Biochemist: How does a helical minibinder cover tryptophan, methionine and proline while satisfying the charged side chains around them? That is the problem at this site on a DUF4174 domain-containing protein from Flavobacteriaceae.

The target sequence is: MKLLVAIAAFLMTYTISSQDLATFKWQKRLVVLVSSNWESEPVQEQLNLFDLNKKEIEERELLLIKLSPLSKELKNYGIDKSFKGVLLIGKDGELKSRYNMVVQPSTLFELVDNMPMRQAEIRNRH

The starting binder, our first reference, is: NSDEERQDLALFIARMLRFLRERQREVIERLARQGENEEDEALLAIIEAMIQFLESIMDQFFSGQ

The predicted pose of the binder on its target:
């Protein structure tokens, strides 16, 4: 009994932290990086750009998610299995834009700043 | 301005959802630590129903965010 409960709790924690994007709906916007080769130069450059812009990403409640092209989560966005690049997902859980690597973070920020809920967030901060 | 009022309502409901999901996580963690508890299981069901209701309102009236 105790071992089964511990295994279930571990699996639930692991699954939530790595795979369940539905829990972020209405909470976070997602920047989904899709790649089959994380050591490639374009992917590493993209990750570095996100790291350099960490403050602006956090301000917009953007969460970086790494997925392989074969991930079943991508079916929800209508992305074919050959796609590699960056997806922007709104708080409503819908795909807003897709990009080949490398995309400048400022391009994502401009799109987010035009979203209606982002405008409310800005008004209610200042 | 009705557009701003609508946007502010969407933000308010999203913050209520955040509160509910935080409470949900706390109850799930308590159940995992302490085992079966009838009151916590009932509480979890209520929280889930509230989340589903508020998400349906957001989906129906505030899509496009």
């Amino acid at each position: 009994m105790k071992l089964l409960v511990a295994i279930a709790a571990f699996l639930m924690t692991y699954t939530i932290s790595s795979q369940d994007l539905a829990t972020f709906k209405w909470q976070k916007r997602l920047v989904v990086l899709v790649s089959s080769n994380w050591e490639s130069e374009p992917v590493q450059e993209q990750l570095n750009l996100f790291d350099l812009n960490k403050k602006e990403i956090e301000e917009r409640e953007l969460l970086l998610i790494k997925l392989s092209p074969l991930s079943k989560e991508l079916k929800n966005y209508g992305i074919d299995k050959s796609f590699k690049g960056v997806l922007l997902i709104g708080k409503d859980g819908e795909l807003k834009s897709r990009y080949n690597m490398v995309v400048q973070p400022s391009t994502l920020f401009e799109l987010v700043d035009n979203m209606p809920m982002r405008q409310a967030e800005i008004r209610n901060r200042h | 301005n009705s557009d701003e009022e609508r946007q502010d309502l969407a933000l308010f409901i999203a913050r209520m959802l955040r509160f509910l999901r935080e409470r949900q996580r706390e109850v799930i963690e308590r159940l995992a630590r302490q085992g079966e508890n009838e009151e916590d299981e009932a509480l979890l069901a209520i929280i889930e129903a509230m989340i589903q209701f508020l998400e349906s309102i957001m989906d129906q009236f505030f899509s496009g965010q």

Structural biologist: All structures and binding changes here are predicted, not measured. Each candidate is compared with the reference, the best design so far. Edited residues are the binder's, and the partners they contact are the target's.

Biochemist: Met58 rests on target Trp26, while Asp59 hydrogen-bonds to it and pairs with Lys25. Can I order M58S/D59E without risking binding?

Structural biologist: No, predicted binding drops sharply. No reliable bound arrangement emerges. Lost hydrophobic cover or a displaced carboxylate could be responsible.

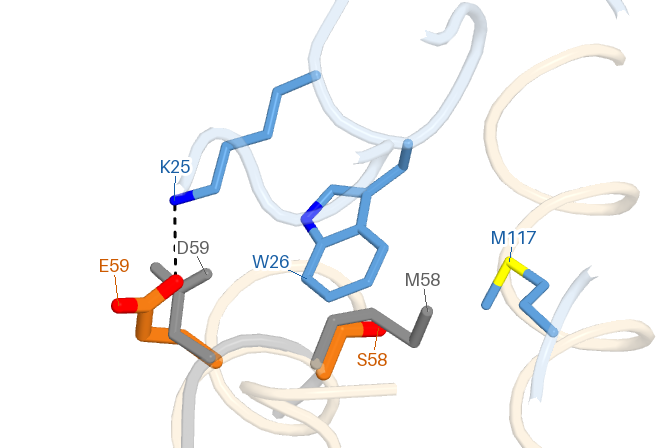
M58S/D59E, with old side chains gray, new ones orange, and target Lys25, Trp26 and Met117 blue. Dashes in these pictures mark polar contacts in a single prediction; the text goes by what most predictions agree on, which may be fewer bonds.

Biochemist: Gln7 touches Pro116 and hydrogen-bonds to Arg123; Arg25 has no lasting partner. Would Q7M/R25V destabilise the complex?

Structural biologist: No, modelled stability stays about the same. Met7 covers Pro116 and Met117, and binder Leu11 reaches Met117, perhaps offsetting lost hydrogen bonds and reduced Trp26 packing.

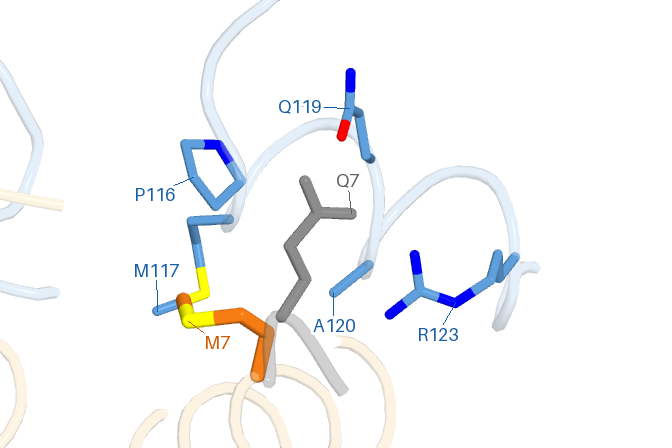
Q7M beside target Pro116, Met117, Gln119, Ala120 and Arg123.

Biochemist: Leu11 nestles against Ala120, Glu121 and Asn124; Glu55 grazes Trp26. Is L11R/E55L affinity-enhancing or affinity-reducing?

Structural biologist: Expected to be strongly reducing. The binder has no dependable placement, possibly because a long, charged arginine fits leucine's niche poorly.

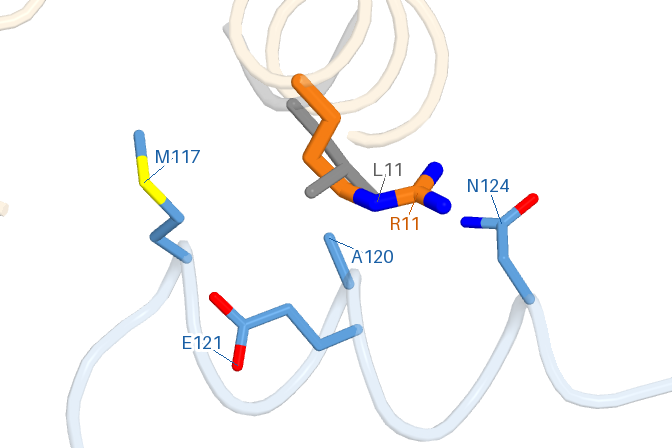
L11R with target Met117, Ala120, Glu121 and Asn124.

Biochemist: Ala32 lacks a regular contact, and Gly64's backbone hydrogen-bonds to Asp92. Should A32M/G64H boost binding?

Structural biologist: No, expect little change. Met32 only brushes Thr13, and His64 keeps the backbone bond, which needs no particular side chain.

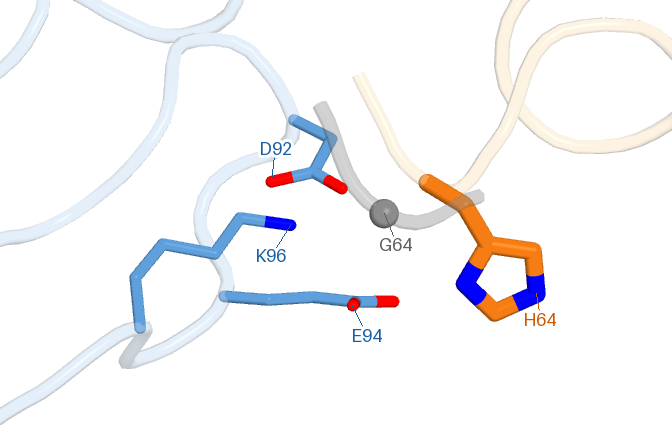
G64H near target Asp92, Glu94 and Lys96.

Biochemist: Neither Phe12 nor Ala42 consistently meets the target. Can I order F12A/A42R without losing binding?

Structural biologist: Yes, binding is predicted to hold steady. The replacements also stay out of the interface, which probably explains the tolerance.

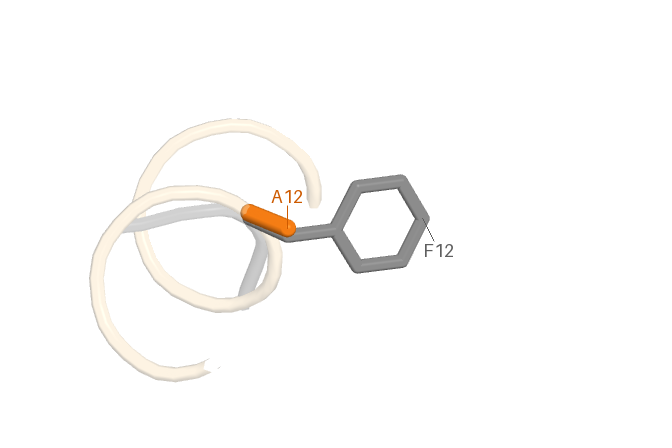
F12A, with no target residue close enough to draw.

Biochemist: Arg18 forms a salt bridge with Glu61, and Glu55 skims Trp26. Would you expect R18H/E55F to destabilise the complex?

Structural biologist: Yes, destabilisation is predicted. Phe55 settles on Trp26, but binder Leu17 and Gln65 lose that ring, suggesting competition for it. His18 only grazes Gln27, and the bridge disappears.

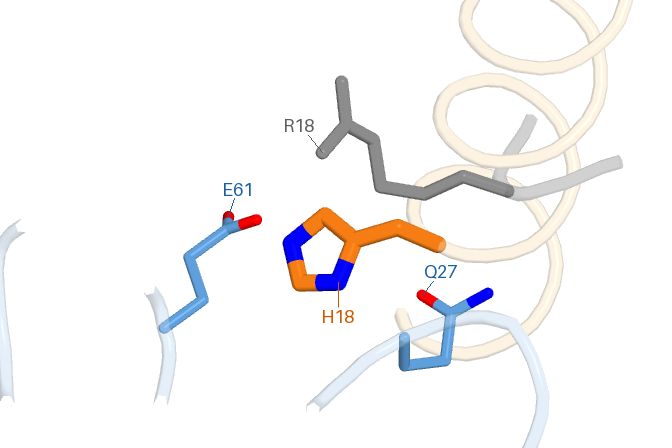
R18H beside target Gln27 and Glu61.

Biochemist: Would L11Q/R18H, changing the leucine against Ala120 and the arginine paired with Glu61, enhance or reduce affinity?

Structural biologist: A reduction is expected. Gln11 retains Ala120 and Glu121 and hydrogen-bonds to Asn124, but the Glu61 bridge goes, as does binder Ala14's backbone bond to Gln27. Partly burying a polar amide may also cost something.

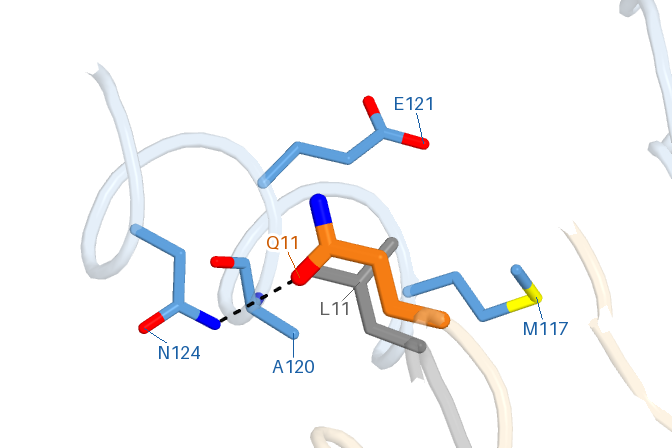
L11Q among target Met117, Ala120, Glu121 and Asn124.

Biochemist: Glu4 meets Arg123 through packing and a backbone bond; Asp59 holds Lys25 and Trp26. Should I expect a boost from E4D/D59L?

Structural biologist: No, expect a decline. Asp4 adds a salt bridge to Arg123, but binder Gln7 loses its bond there. Leu59 cannot reproduce aspartate's polar interactions, plausibly the larger cost.

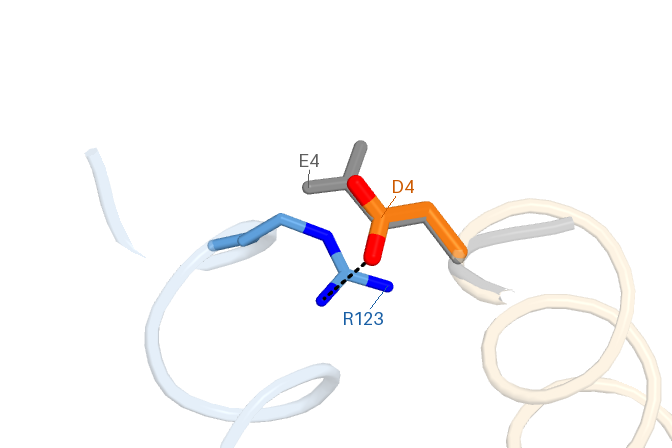
E4D next to target Arg123.

Biochemist: Ala14's backbone bonds to Gln27. Gln65 lies against Trp26, Pro116 and Met117, and hydrogen-bonds to Lys91, Asp92 and Met117. Is A14P/Q65M safe to order?

Structural biologist: No, predicted binding falls steeply. Pro14 reaches Trp26 and Met65 retains Pro116 and Met117, but the links to target Lys91, Asp92 and Glu61 vanish. Proline, lacking an amide hydrogen, may distort the first helix.

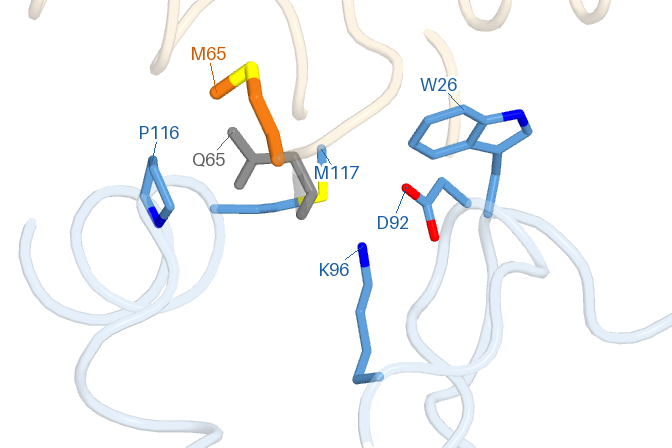
Q65M with target Trp26, Asp92, Lys96, Pro116 and Met117.

Biochemist: Glu4 leans on Arg123, and Ile28 on Met12. Would E4Q/I28S destabilise the complex?

Structural biologist: No, computed stability is similar. Gln4 preserves the Arg123 contacts while Ser28 releases Met12, so neither that charge nor that packing seems essential.

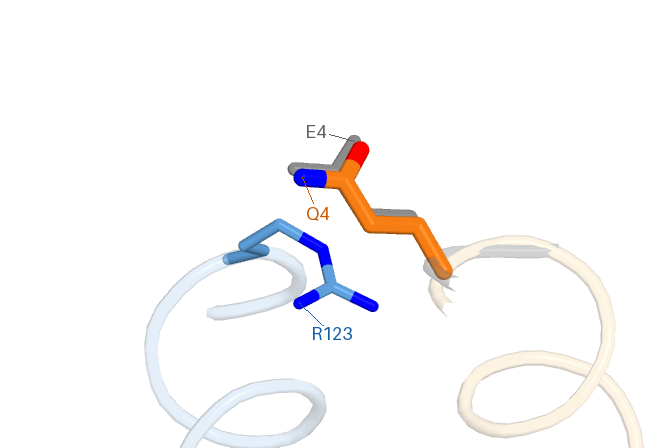
E4Q alongside target Arg123.

Biochemist: Gln7 engages Pro116 and Arg123; Met58 covers Trp26. Is Q7Y/M58H enhancing or reducing?

Structural biologist: Expected to reduce affinity greatly. Tyr7 keeps Pro116 but forfeits the Arg123 bond. His58 touches and hydrogen-bonds to Trp26, while binder Leu17 loses it. Flexible, nonpolar methionine may suit that ring better, though either edit could be responsible.

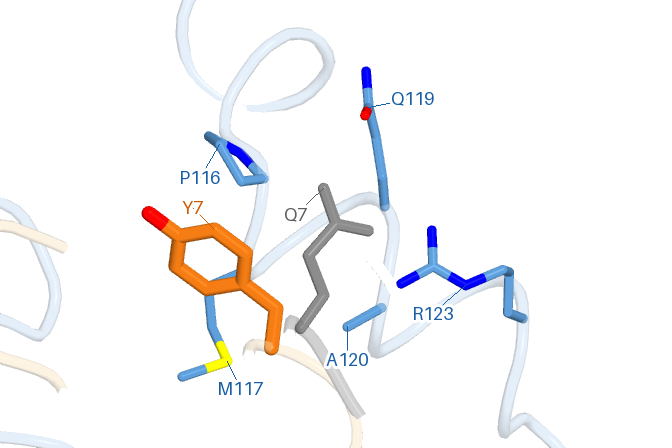
Q7Y near target Pro116, Met117, Gln119, Ala120 and Arg123.

Biochemist: Arg21 brushes Thr23, and Ala32 has no regular partner. Should R21N/A32E boost binding?

Structural biologist: No, expect much the same. Asn21 skims Gln27 and Glu32 stays unengaged, so little seems at stake, although binder Gln65 loses its Asp92 bond.

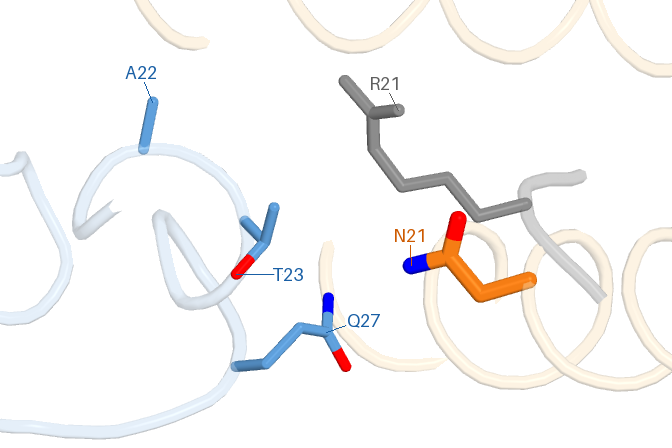
R21N beside target Ala22, Thr23 and Gln27.

Biochemist: Leu17 sits against Trp26, and Asp59 links to Lys25 and Trp26. Can I order L17S/D59V without worry?

Structural biologist: No, binding is predicted to drop. Both replacements make only glancing contacts. Binder Arg18 gains a bond to Gln27's backbone and Glu55 moves against Trp26, apparently too little compensation.

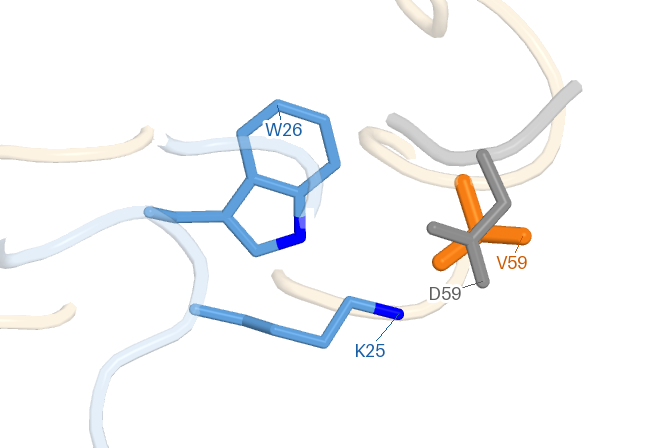
D59V with target Lys25 and Trp26.

Biochemist: Asp8 pairs with Arg123 and hydrogen-bonds to Asn124; Glu55 just reaches Trp26. Would D8E/E55A destabilise the complex?

Structural biologist: Yes, severe destabilisation is predicted. Glu8 keeps aspartate's interactions, but binder Glu4 loses its backbone bond to Arg123, and neither Ala55 nor Leu17 holds Trp26. These changes don't readily explain so large a fall.

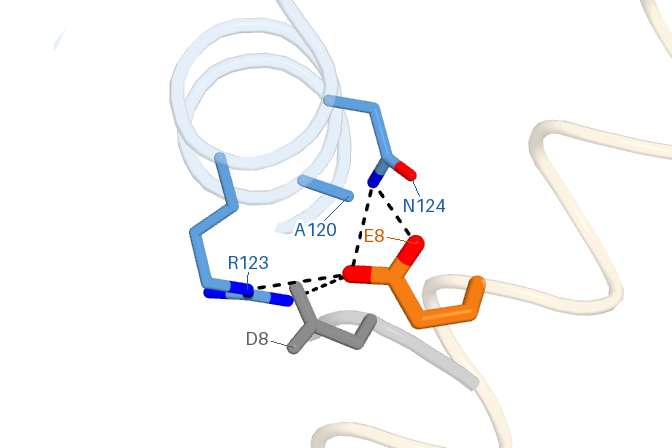
D8E near target Ala120, Arg123 and Asn124.

Biochemist: Ala14 has its backbone bond to Gln27, and Leu17 its contact with Trp26. Is A14N/L17I affinity-enhancing or affinity-reducing?

Structural biologist: Expected to be enhancing, so this candidate becomes the reference. Asn14 rests on Met117, while Ile17 merely grazes Gln27. Binder Leu11, Arg21 and Glu55 gain packing against Met117, Gln27 and Trp26, respectively. The helices may seat better, but neither edit can be credited alone.

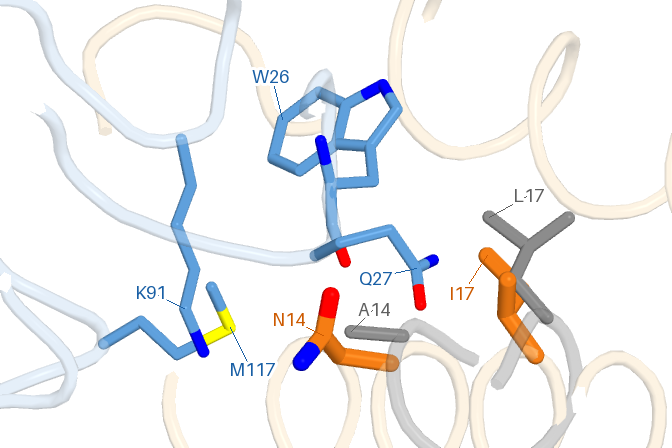
A14N/L17I among target Trp26, Gln27, Lys91 and Met117.

Biochemist: Arg21 now lies against Gln27, and Gln65 still contacts Trp26, Lys91, Asp92, Pro116 and Met117. Should I expect R21H/Q65Y to boost binding?

Structural biologist: Yes, a boost is predicted, and both edits join the reference. His21 adds a hydrogen bond to Gln27. Tyr65 covers Pro116 and Met117, bonding backbone to backbone with the latter. It leaves Trp26 and Lys91, perhaps making room: binder Asn14 now hydrogen-bonds to Lys91 and Trp26's backbone, and Ile17 meets Trp26.

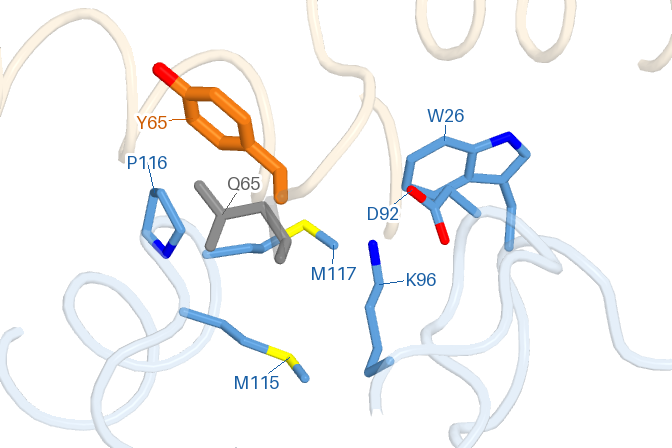
Q65Y with target Trp26, Asp92, Lys96, Met115, Pro116 and Met117.

Biochemist: Ala10 brushes Met117, and Gly64's backbone bonds to Asp92. Can I order A10G/G64M without losing binding?

Structural biologist: No, expect a large loss. Gly10 still skims Met117, but Met64 releases Asp92, and binder Gln7, Glu41 and Met58 lose Gln119, Val5 and Met117, respectively. Glycine may loosen the helix, or methionine may reshape the terminal loop.

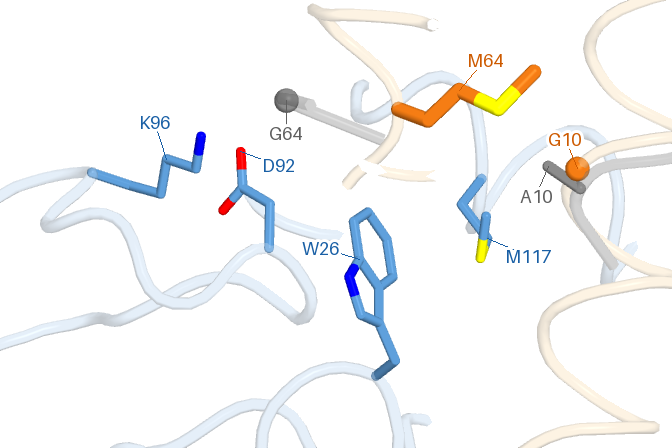
A10G/G64M beside target Trp26, Asp92, Lys96 and Met117.

Biochemist: Arg18 touches Gln27 and bridges to Glu61, close to target Lys28 and Lys91; Arg25 grazes Ile16 and Gln27. Would R18N/R25N destabilise the complex?

Structural biologist: No, predicted stability hardly moves. Asn18 makes only faint contacts, and Asn25 none that last. Relief from repulsion by the lysines may balance the lost bridge.

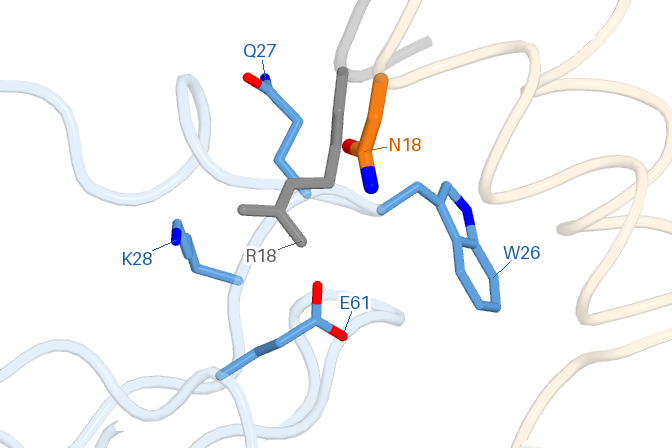
R18N near target Trp26, Gln27, Lys28 and Glu61.

Biochemist: Which design comes out best?

Structural biologist: The one carrying A14N/L17I/R21H/Q65Y, with a confidently modelled interface and far better predicted binding than the start: NSDEERQDLALFINRMIRFLHERQREVIERLARQGENEEDEALLAIIEAMIQFLESIMDQFFSGY

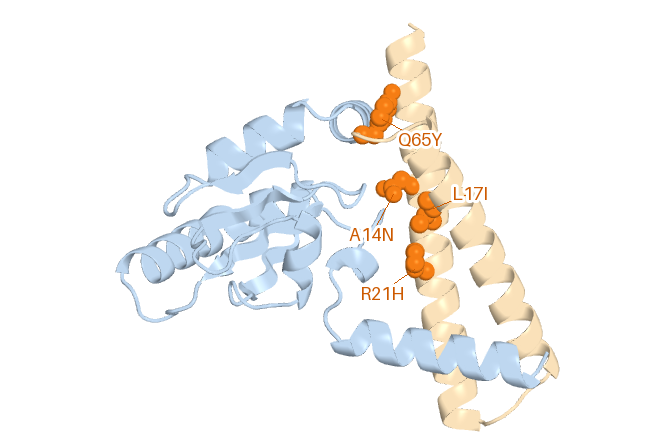
The final complex, with the target pale blue, the binder pale orange and changed side chains as orange spheres.

Biochemist: What does this target want from a binder?

Structural biologist: The predictions favor nonpolar cover over target Trp26, Pro116, Met117 and Ala120, edged with well-placed polar groups. On the binder, that means Leu11 and Met58 for packing, Gln7 and Asp8 facing target Arg123, and the short acid Asp59 serving target Lys25 and Trp26. They also favor amide Asn14 together with branched Ile17, and hydrogen-bonding His21 together with aromatic Tyr65.

Binder positions 4, 12, 25, 28, 32 and 42 look tolerant, and Arg18's salt bridge appears dispensable, though both histidine candidates there fare worse. The predictions discourage polar replacements at 11 or 58, replacing Glu55 or Asp59, and putting proline or glycine in the first helix's contact face. Because the edits come in pairs, each single-position preference remains an inference.